Changes to a minibinder for molybdopterin synthase

The target is the molybdopterin synthase catalytic subunit.

Target sequence: MAADGGRDLITLTTDKLFADRVSESVTCPSCGAVSLFIGTTRDNFEGKKVVRLEYEAYAPMAESKLKKICSHIRTKWPSVRHINIQHRLGLVSVTEASVIIGISSPHRSDSLEALKYCIDTLKATVPIWKKEIYESGEPCWKENKECLWADGGKHPKES

Starting binder sequence: MRLELTPARRAEIRQTFLDQRELGFLLGRADFLEAYRASSGARIAVVRDNPDPEDITYWALIFNAQLRLVDSAEGATEAEAVAKGKALLARLN

Predicted complex (target, then binder):
């Protein structure tokens, strides 16, 4: 009874993410649906081949925003049971997951709607910043006239 | 002490955010509201983050004398964020 209360699990980690663990963490006897979103790294951006992404975040602010997302979800979809949001920080290779979200509910519509809201709001509001690293030769921005990051763009990985 | 947000001061704050890669996300969306400096050289930048009209938060971002982010405080109002930020700033001295 009290153990069936909804749980909000939020993880920012440099460790690799595993979708099956997220799915299992949100499964419960009263829920007939689990929805999953897996954000993976593509090897292409605007005609350039991407070899990996780098994610940076200021953890206190990112965690605060993620907690607010969970709170808004529970207001909008009261039947949602468990929410697990995992985002990887640091270097993420092509095809690896950068974000995995799992949401469970008694019936599929709530879990699917809440999932879409979660990932859309995460991308719009949570201050997790990514840089794409291209296969244009060793340090591509020194050899590439087209800089991807205009402000500190000459050396986005160095400060 | 509160700093006047002249164009030069705003440019300095923007550069400080650019130098802290994890804060770059805010440059295109947050409003800079106030800035403070302690005698030690440590500073607060107070920002309003409002990606949605119904999701407005205020943040005091605390920088040491070398302009590196060392702490932060969230408030539901600007005044709350400022008060928390000033308390944190006092501990850096």
């Amino acid at each position: 009874m009290a153990a069936d209360g909804g749980r909000d699990l939020i993880t920012l980690t440099t460790d690799k993410l595993f979708a099956d663990r997220v799915s299992e963490s949100v499964t419960c006897p009263s829920c007939g649906a689990v929805s999953l979103f897996i954000g993976t790294t593509r090897d292409n951006f605007e005609g350039k081949k991407v070899v990996r992404l780098e994610y940076e975040a200021y953890a206190p602010m990112a965690e605060s925003k993620l907690k607010k997302i969970c709170s808004h979800i529970r207001t909008k979809w009261p039947s949602v049971r468990h929410i697990n949001i995992q985002h990887r920080l640091g270097l993420v290779s092509v095809t690896e997951a950068s974000v995995i979200i799992g949401i469970s509910s008694p019936h599929r519509s709530d879990s699917l709607e809440a999932l879409k809201y979660c990932i859309d709001t995460l991308k719009a509001t949570v201050p997790i910043w990514k840089k794409e690293i291209y296969e244009s030769g060793e340090p591509c921005w020194k050899e590439n006239k087209e800089c991807l990051w205009a402000d500190g763009g000459k050396h986005p990985k160095e400060s | 002490m509160r700093l006047e947000l002249t164009p030069a001061r705003r440019a300095e704050i923007r550069q400080t955010f650019l130098d802290q890669r994890e804060l770059g996300f805010l440059l295109g969306r947050a409003d800079f509201l106030e800035a403070y400096r302690a005698s030690s050289g440590a500073r607060i930048a107070v920002v309003r983050d409002n990606p949605d009209p119904e999701d407005i938060t205020y943040w005091a971002l605390i920088f040491n004398a070398q302009l590196r982010l060392v702490d932060s405080a969230e408030g539901a109002t600007e005044a709350e964020a400022v008060a928390k930020g000033k308390a944190l700033l006092a501990r850096l001295n």

All structures and binding outcomes here are computed predictions, not laboratory measurements.

Problem: With the starting binder as the baseline, what do G24R and F25H in its second helix do?

Solution: The modelled interaction gets much stronger, and this mutant becomes the baseline. Binder G24 has no stable contact, whereas R24 forms a salt bridge with target E56, despite lying near the target's like-charged K131. Binder F25 rests against target P127, while H25 hydrogen-bonds to target E56 and packs against E56 and W129. The binder shifts, bringing its L26 and R29 onto target W129 and its E22 into a backbone hydrogen bond with target Y58. Polar partners for the acidic E56 probably help, but neither change can be credited alone.

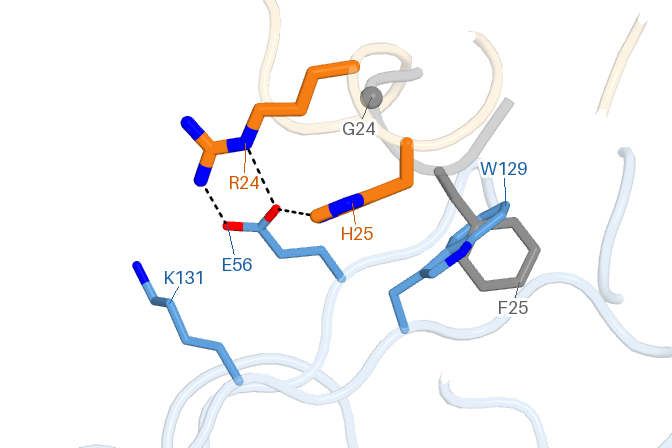
G24R and F25H near target E56, W129 and K131, with the old binder overlaid on the new pose, old side chains gray, new ones orange and target residues blue. Each close-up shows one of several predicted models, with close polar atoms joined by dashes; the text goes by what most predictions agree on, which may be fewer bonds.

Problem: How does P51G, in a binder loop, affect binding?

Solution: It is predicted to strengthen binding and joins the baseline. Binder P51 packs against target T125, while G51 only grazes target A124. The pose moves, and binder D52 takes over from D49 as the salt-bridge partner of target K65, also packing against K65 and T125. Glycine's flexibility may let the loop place that aspartate better.

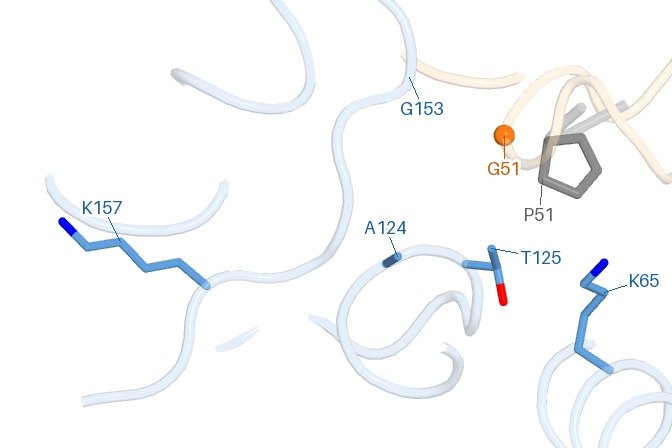
P51G near target K65, A124 and T125.

Problem: What happens with L69F, in another binder loop?

Solution: The mutant is a poorer predicted binder, so L69 stays. Both side chains lie against target Y58. Elsewhere, target K65 gains a backbone hydrogen bond with binder D55, but loses its packing with binder D52 and comes near the binder's like-charged R29. The larger, rigid ring may fit less comfortably beside the tyrosine.

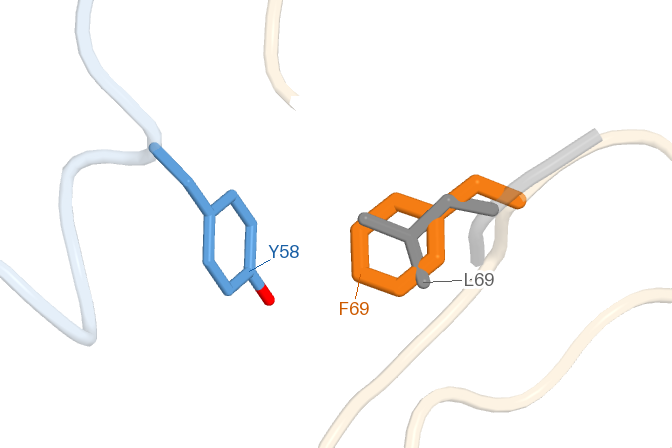
L69F beside target Y58.

Problem: What is the effect of R29V in the binder's second helix?

Solution: This change is predicted to be deleterious and is dropped. Binder R29 hydrogen-bonds to the backbone of target T125 and lies against P127 and W129. In a shifted pose, V29 touches target W149 instead. Valine is short and has no side-chain hydrogen-bond donor, which plausibly explains the loss.

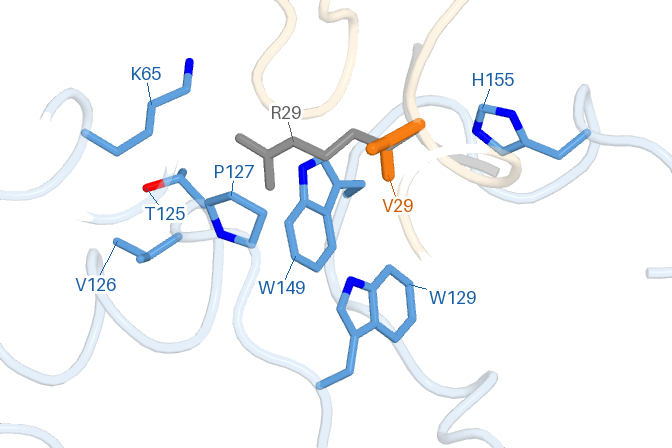
R29V near target T125, P127, W129 and W149.

Problem: How does R29M fare at the same position?

Solution: The modelled interaction gets weaker, and the baseline keeps R29. Methionine preserves the packing against target P127 and W129 and adds W149, but lacks the hydrogen bond to target T125. Together with the valine mutant, this suggests that nonpolar contact cannot replace arginine's charged, hydrogen-bonding tip.

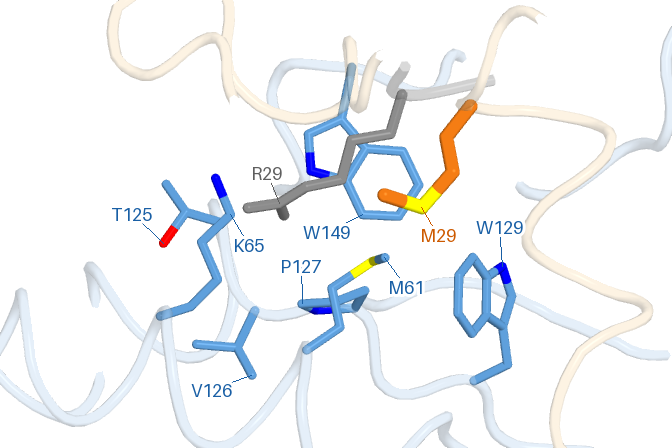
R29M near target T125, P127, W129 and W149.

Problem: What comes of pairing A30I, in the binder's first strand, with the loop change L69V?

Solution: The pair is predicted to be beneficial, and both enter the baseline. Binder position 30 has no lasting target contact with either side chain, and V69 packs against target Y58 as leucine does. New packing appears between binder L61 and target Y58, binder D49 and target M61, and binder H25 and target E56, while binder D52 stops packing against target K65. A smaller residue at 69 may let its neighbours settle closer, consistent with the phenylalanine result, but A30I could also contribute.

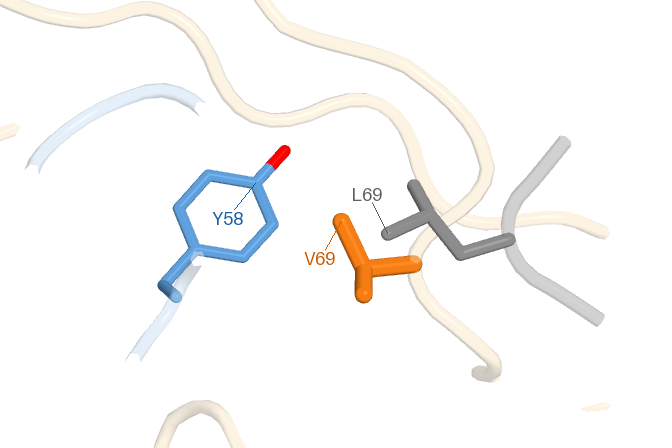
L69V beside target Y58.

Problem: What do A11V and R14M in the binder's first helix do?

Solution: They are predicted to be neutral, and the baseline stands. Neither position engages the target before or after. Binder H25 loses its packing against target E56 at no evident cost.

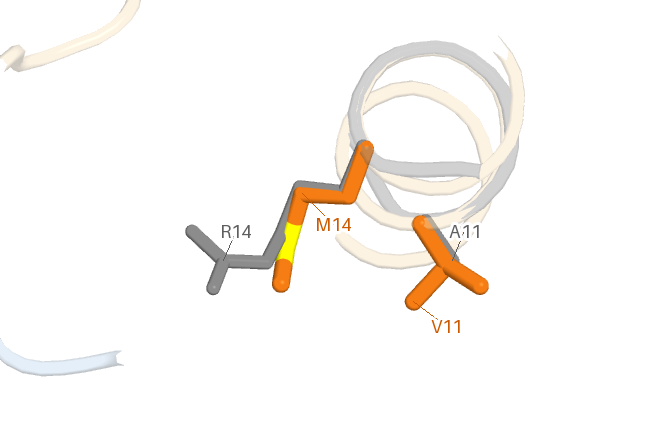
A11V and R14M, with the old binder overlaid on the new pose and no target residue close enough to draw.

Problem: How does the binder respond to L23D and L27F in its second helix?

Solution: The pair is predicted to weaken binding greatly and is discarded. In the baseline, binder L23 packs against target Y58, while L27 has no regular target partner. The mutant cannot be placed reliably, so its contacts are unknown. Putting a charge into a hydrophobic contact is a plausible cause, though the bulk of F27 may also matter.

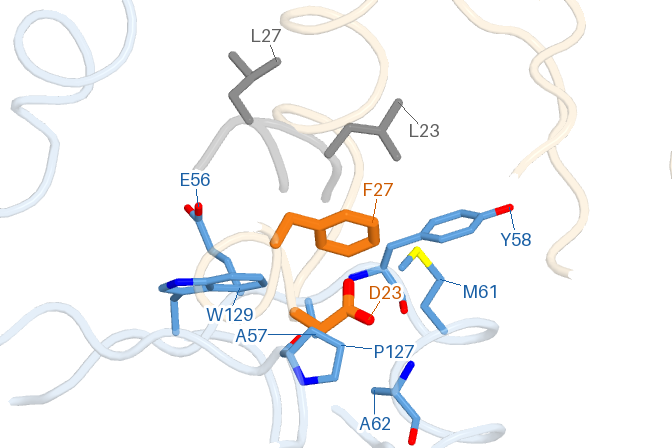
L23D and L27F overlaid on the baseline pose, near target E56, Y58, M61 and W129.

Problem: What follows from R14G in the binder's first helix?

Solution: Predicted binding stays about the same, so R14 remains. The pose shifts, but neither arginine nor glycine holds a target contact here.

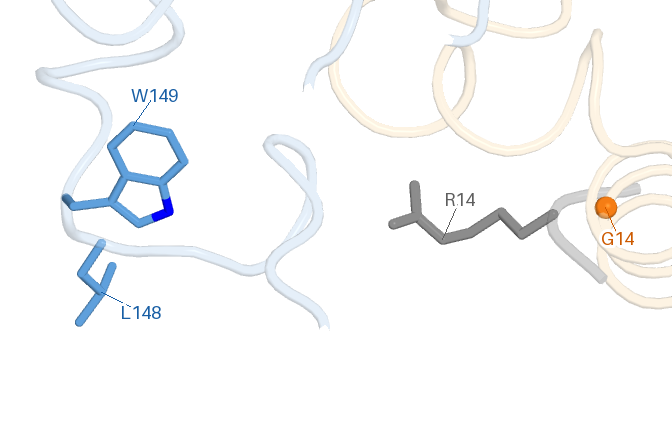
R14G with target L148 and W149.

Problem: What does the binder loop change R21H do?

Solution: It is predicted to be harmless, but is not adopted. Binder R21 forms a salt bridge with target E54 and packs against E56. In an altered pose, H21 keeps only the packing, which suggests that this salt bridge is dispensable.

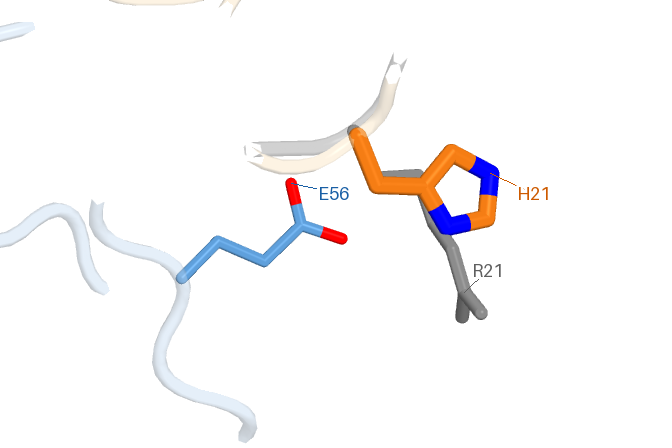
R21H beside target E56, with the old binder overlaid on the new pose.

Problem: How do E12L and L18I in the binder's first helix fare?

Solution: The modelled interaction is about as strong as before, and the baseline is kept. Neither original residue has a persistent target contact, nor does L12. As the binder shifts, its I18 reaches target P156 and its D52 packs against target K65 again, without apparent gain.

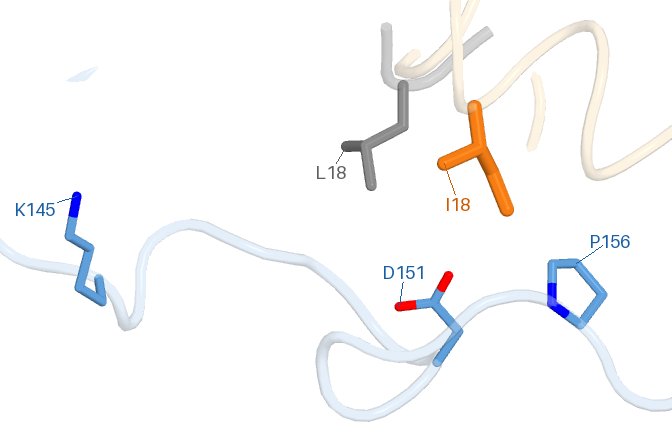
L18I near target K145, D151 and P156.

Problem: What is the effect of Q15R and D19N in the same helix?

Solution: These changes are predicted to be neutral and are left out. They make the helix more positive, but neither position has a stable target partner in either design.

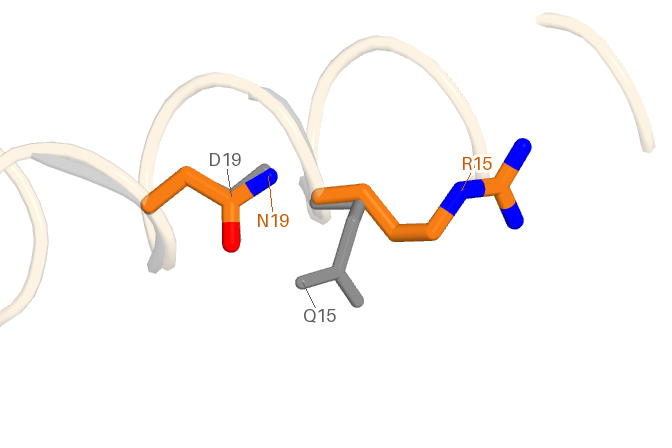
Q15R and D19N, with the old binder overlaid on the new pose and no target residue within drawing range.

Problem: What happens when T16I, in the binder's first helix, accompanies the loop change E22D?

Solution: The mutant is a comparable predicted binder, so the baseline holds. Binder position 16 stays out of steady contact, and D22 retains both the backbone hydrogen bond and the packing that E22 makes with target Y58. A new contact between binder P53 and target L148 brings no clear advantage.

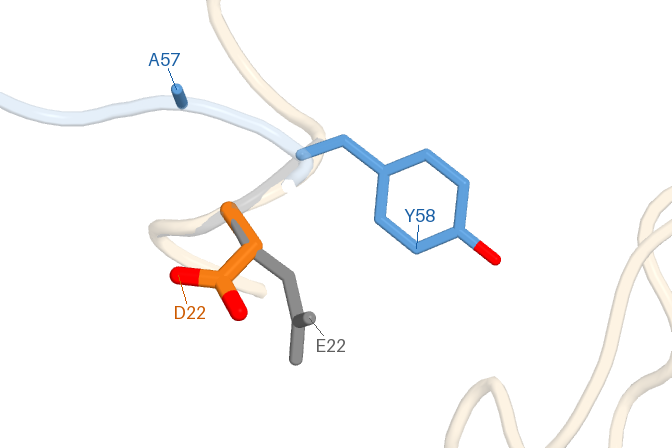
E22D near target A57 and Y58, with the old binder overlaid on the new pose.

Problem: What do D19H and L27M, in the binder's first and second helices, do?

Solution: They leave predicted binding essentially unchanged and are not carried forward. Neither the old nor the new residues contact the target consistently.

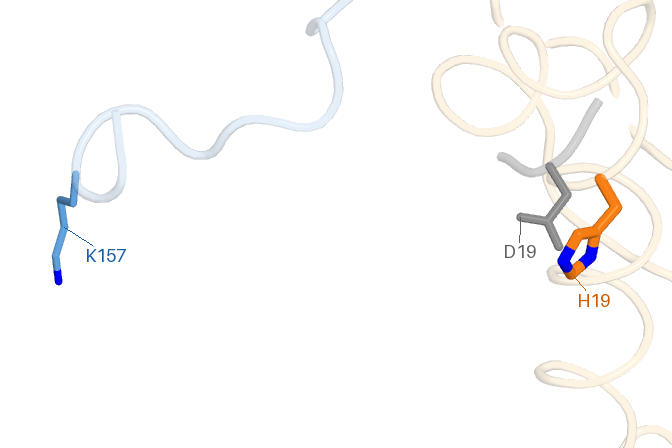
D19H with target K157.

Problem: How does the binder fare with R14Q in its first helix and E22G in the following loop?

Solution: The pair is predicted to be harmless, and the baseline stays. Binder position 14 still has no settled contact. G22 gives up the packing against target Y58 but keeps the hydrogen bond between their backbones, so the side chain at 22 seems to add little.

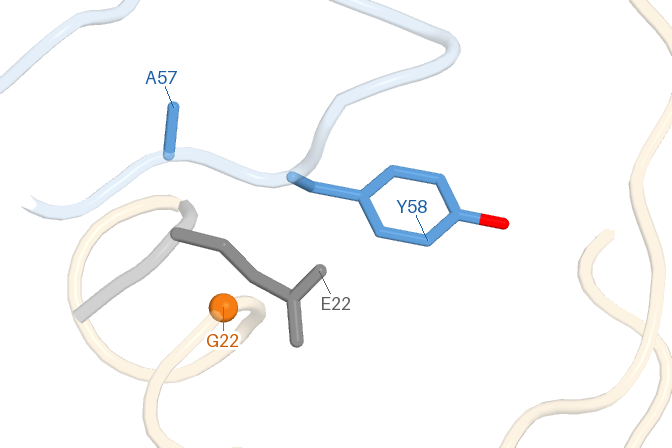
E22G near target A57 and Y58.

Problem: What comes of Q15E and L23E, in the binder's first and second helices?

Solution: They are predicted to be very harmful and are rejected. In the baseline, binder Q15 has no stable contact and L23 lies against target Y58. No dependable pose emerges for the mutant. Both mutants with an acid at 23 fare badly, perhaps because a carboxylate is costly to bury against the tyrosine, although neither isolates that change.

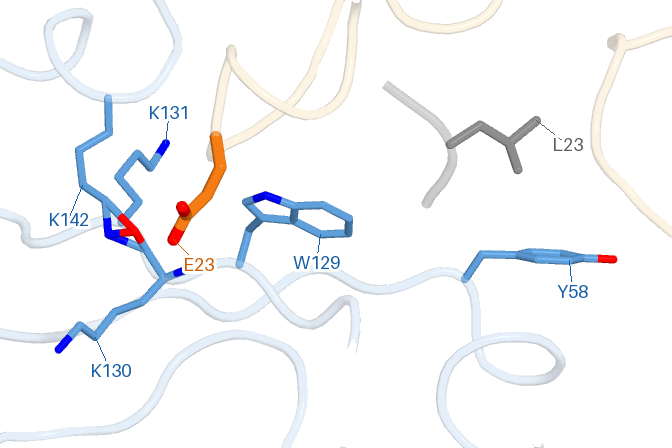
L23E overlaid on the baseline pose, near target Y58, W129 and K131.

The best design overall carries G24R, F25H, A30I, P51G and L69V. It is a far better predicted binder than the start, with a confidently modelled interface.

Final binder sequence: MRLELTPARRAEIRQTFLDQRELRHLLGRIDFLEAYRASSGARIAVVRDNGDPEDITYWALIFNAQLRVVDSAEGATEAEAVAKGKALLARLN

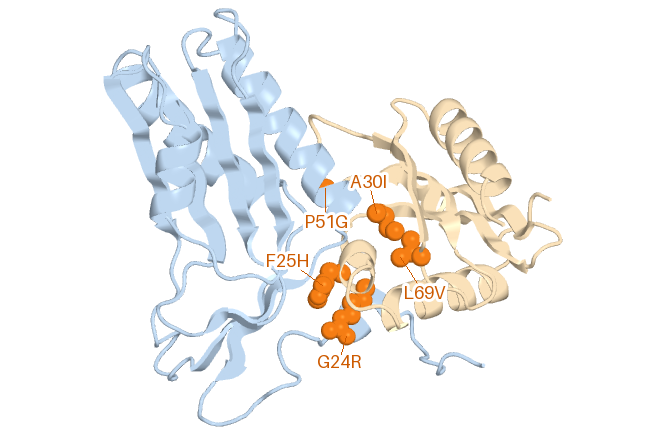
The whole final complex, with the target pale blue, the binder pale orange and the side chains that differ from the start as orange spheres.

The predictions favor a binder whose second helix combines polar and hydrophobic contacts. Its R24 and H25, introduced together, give target E56 a positive charge and a hydrogen bond. Its L23 and L26 cover target Y58, with L26 also reaching M61 and W129. At binder position 29, arginine both packs against target P127 and W129 and hydrogen-bonds to the T125 backbone.

Around that helix, the favored design has a flexible G51, and a compact V69 that joins binder L61 and S72 at target Y58. Binder W59 covers target P60, M61 and S64, and the binder's acidic D52, D55 and E74 pair with target K65 or K68, though these four binder positions are never varied. Binder positions 21 and 22 and the sampled first-helix positions tolerate the changes tried. The predictions argue against phenylalanine at 69, valine or methionine at 29 and, on the evidence of paired changes, an acidic side chain at 23.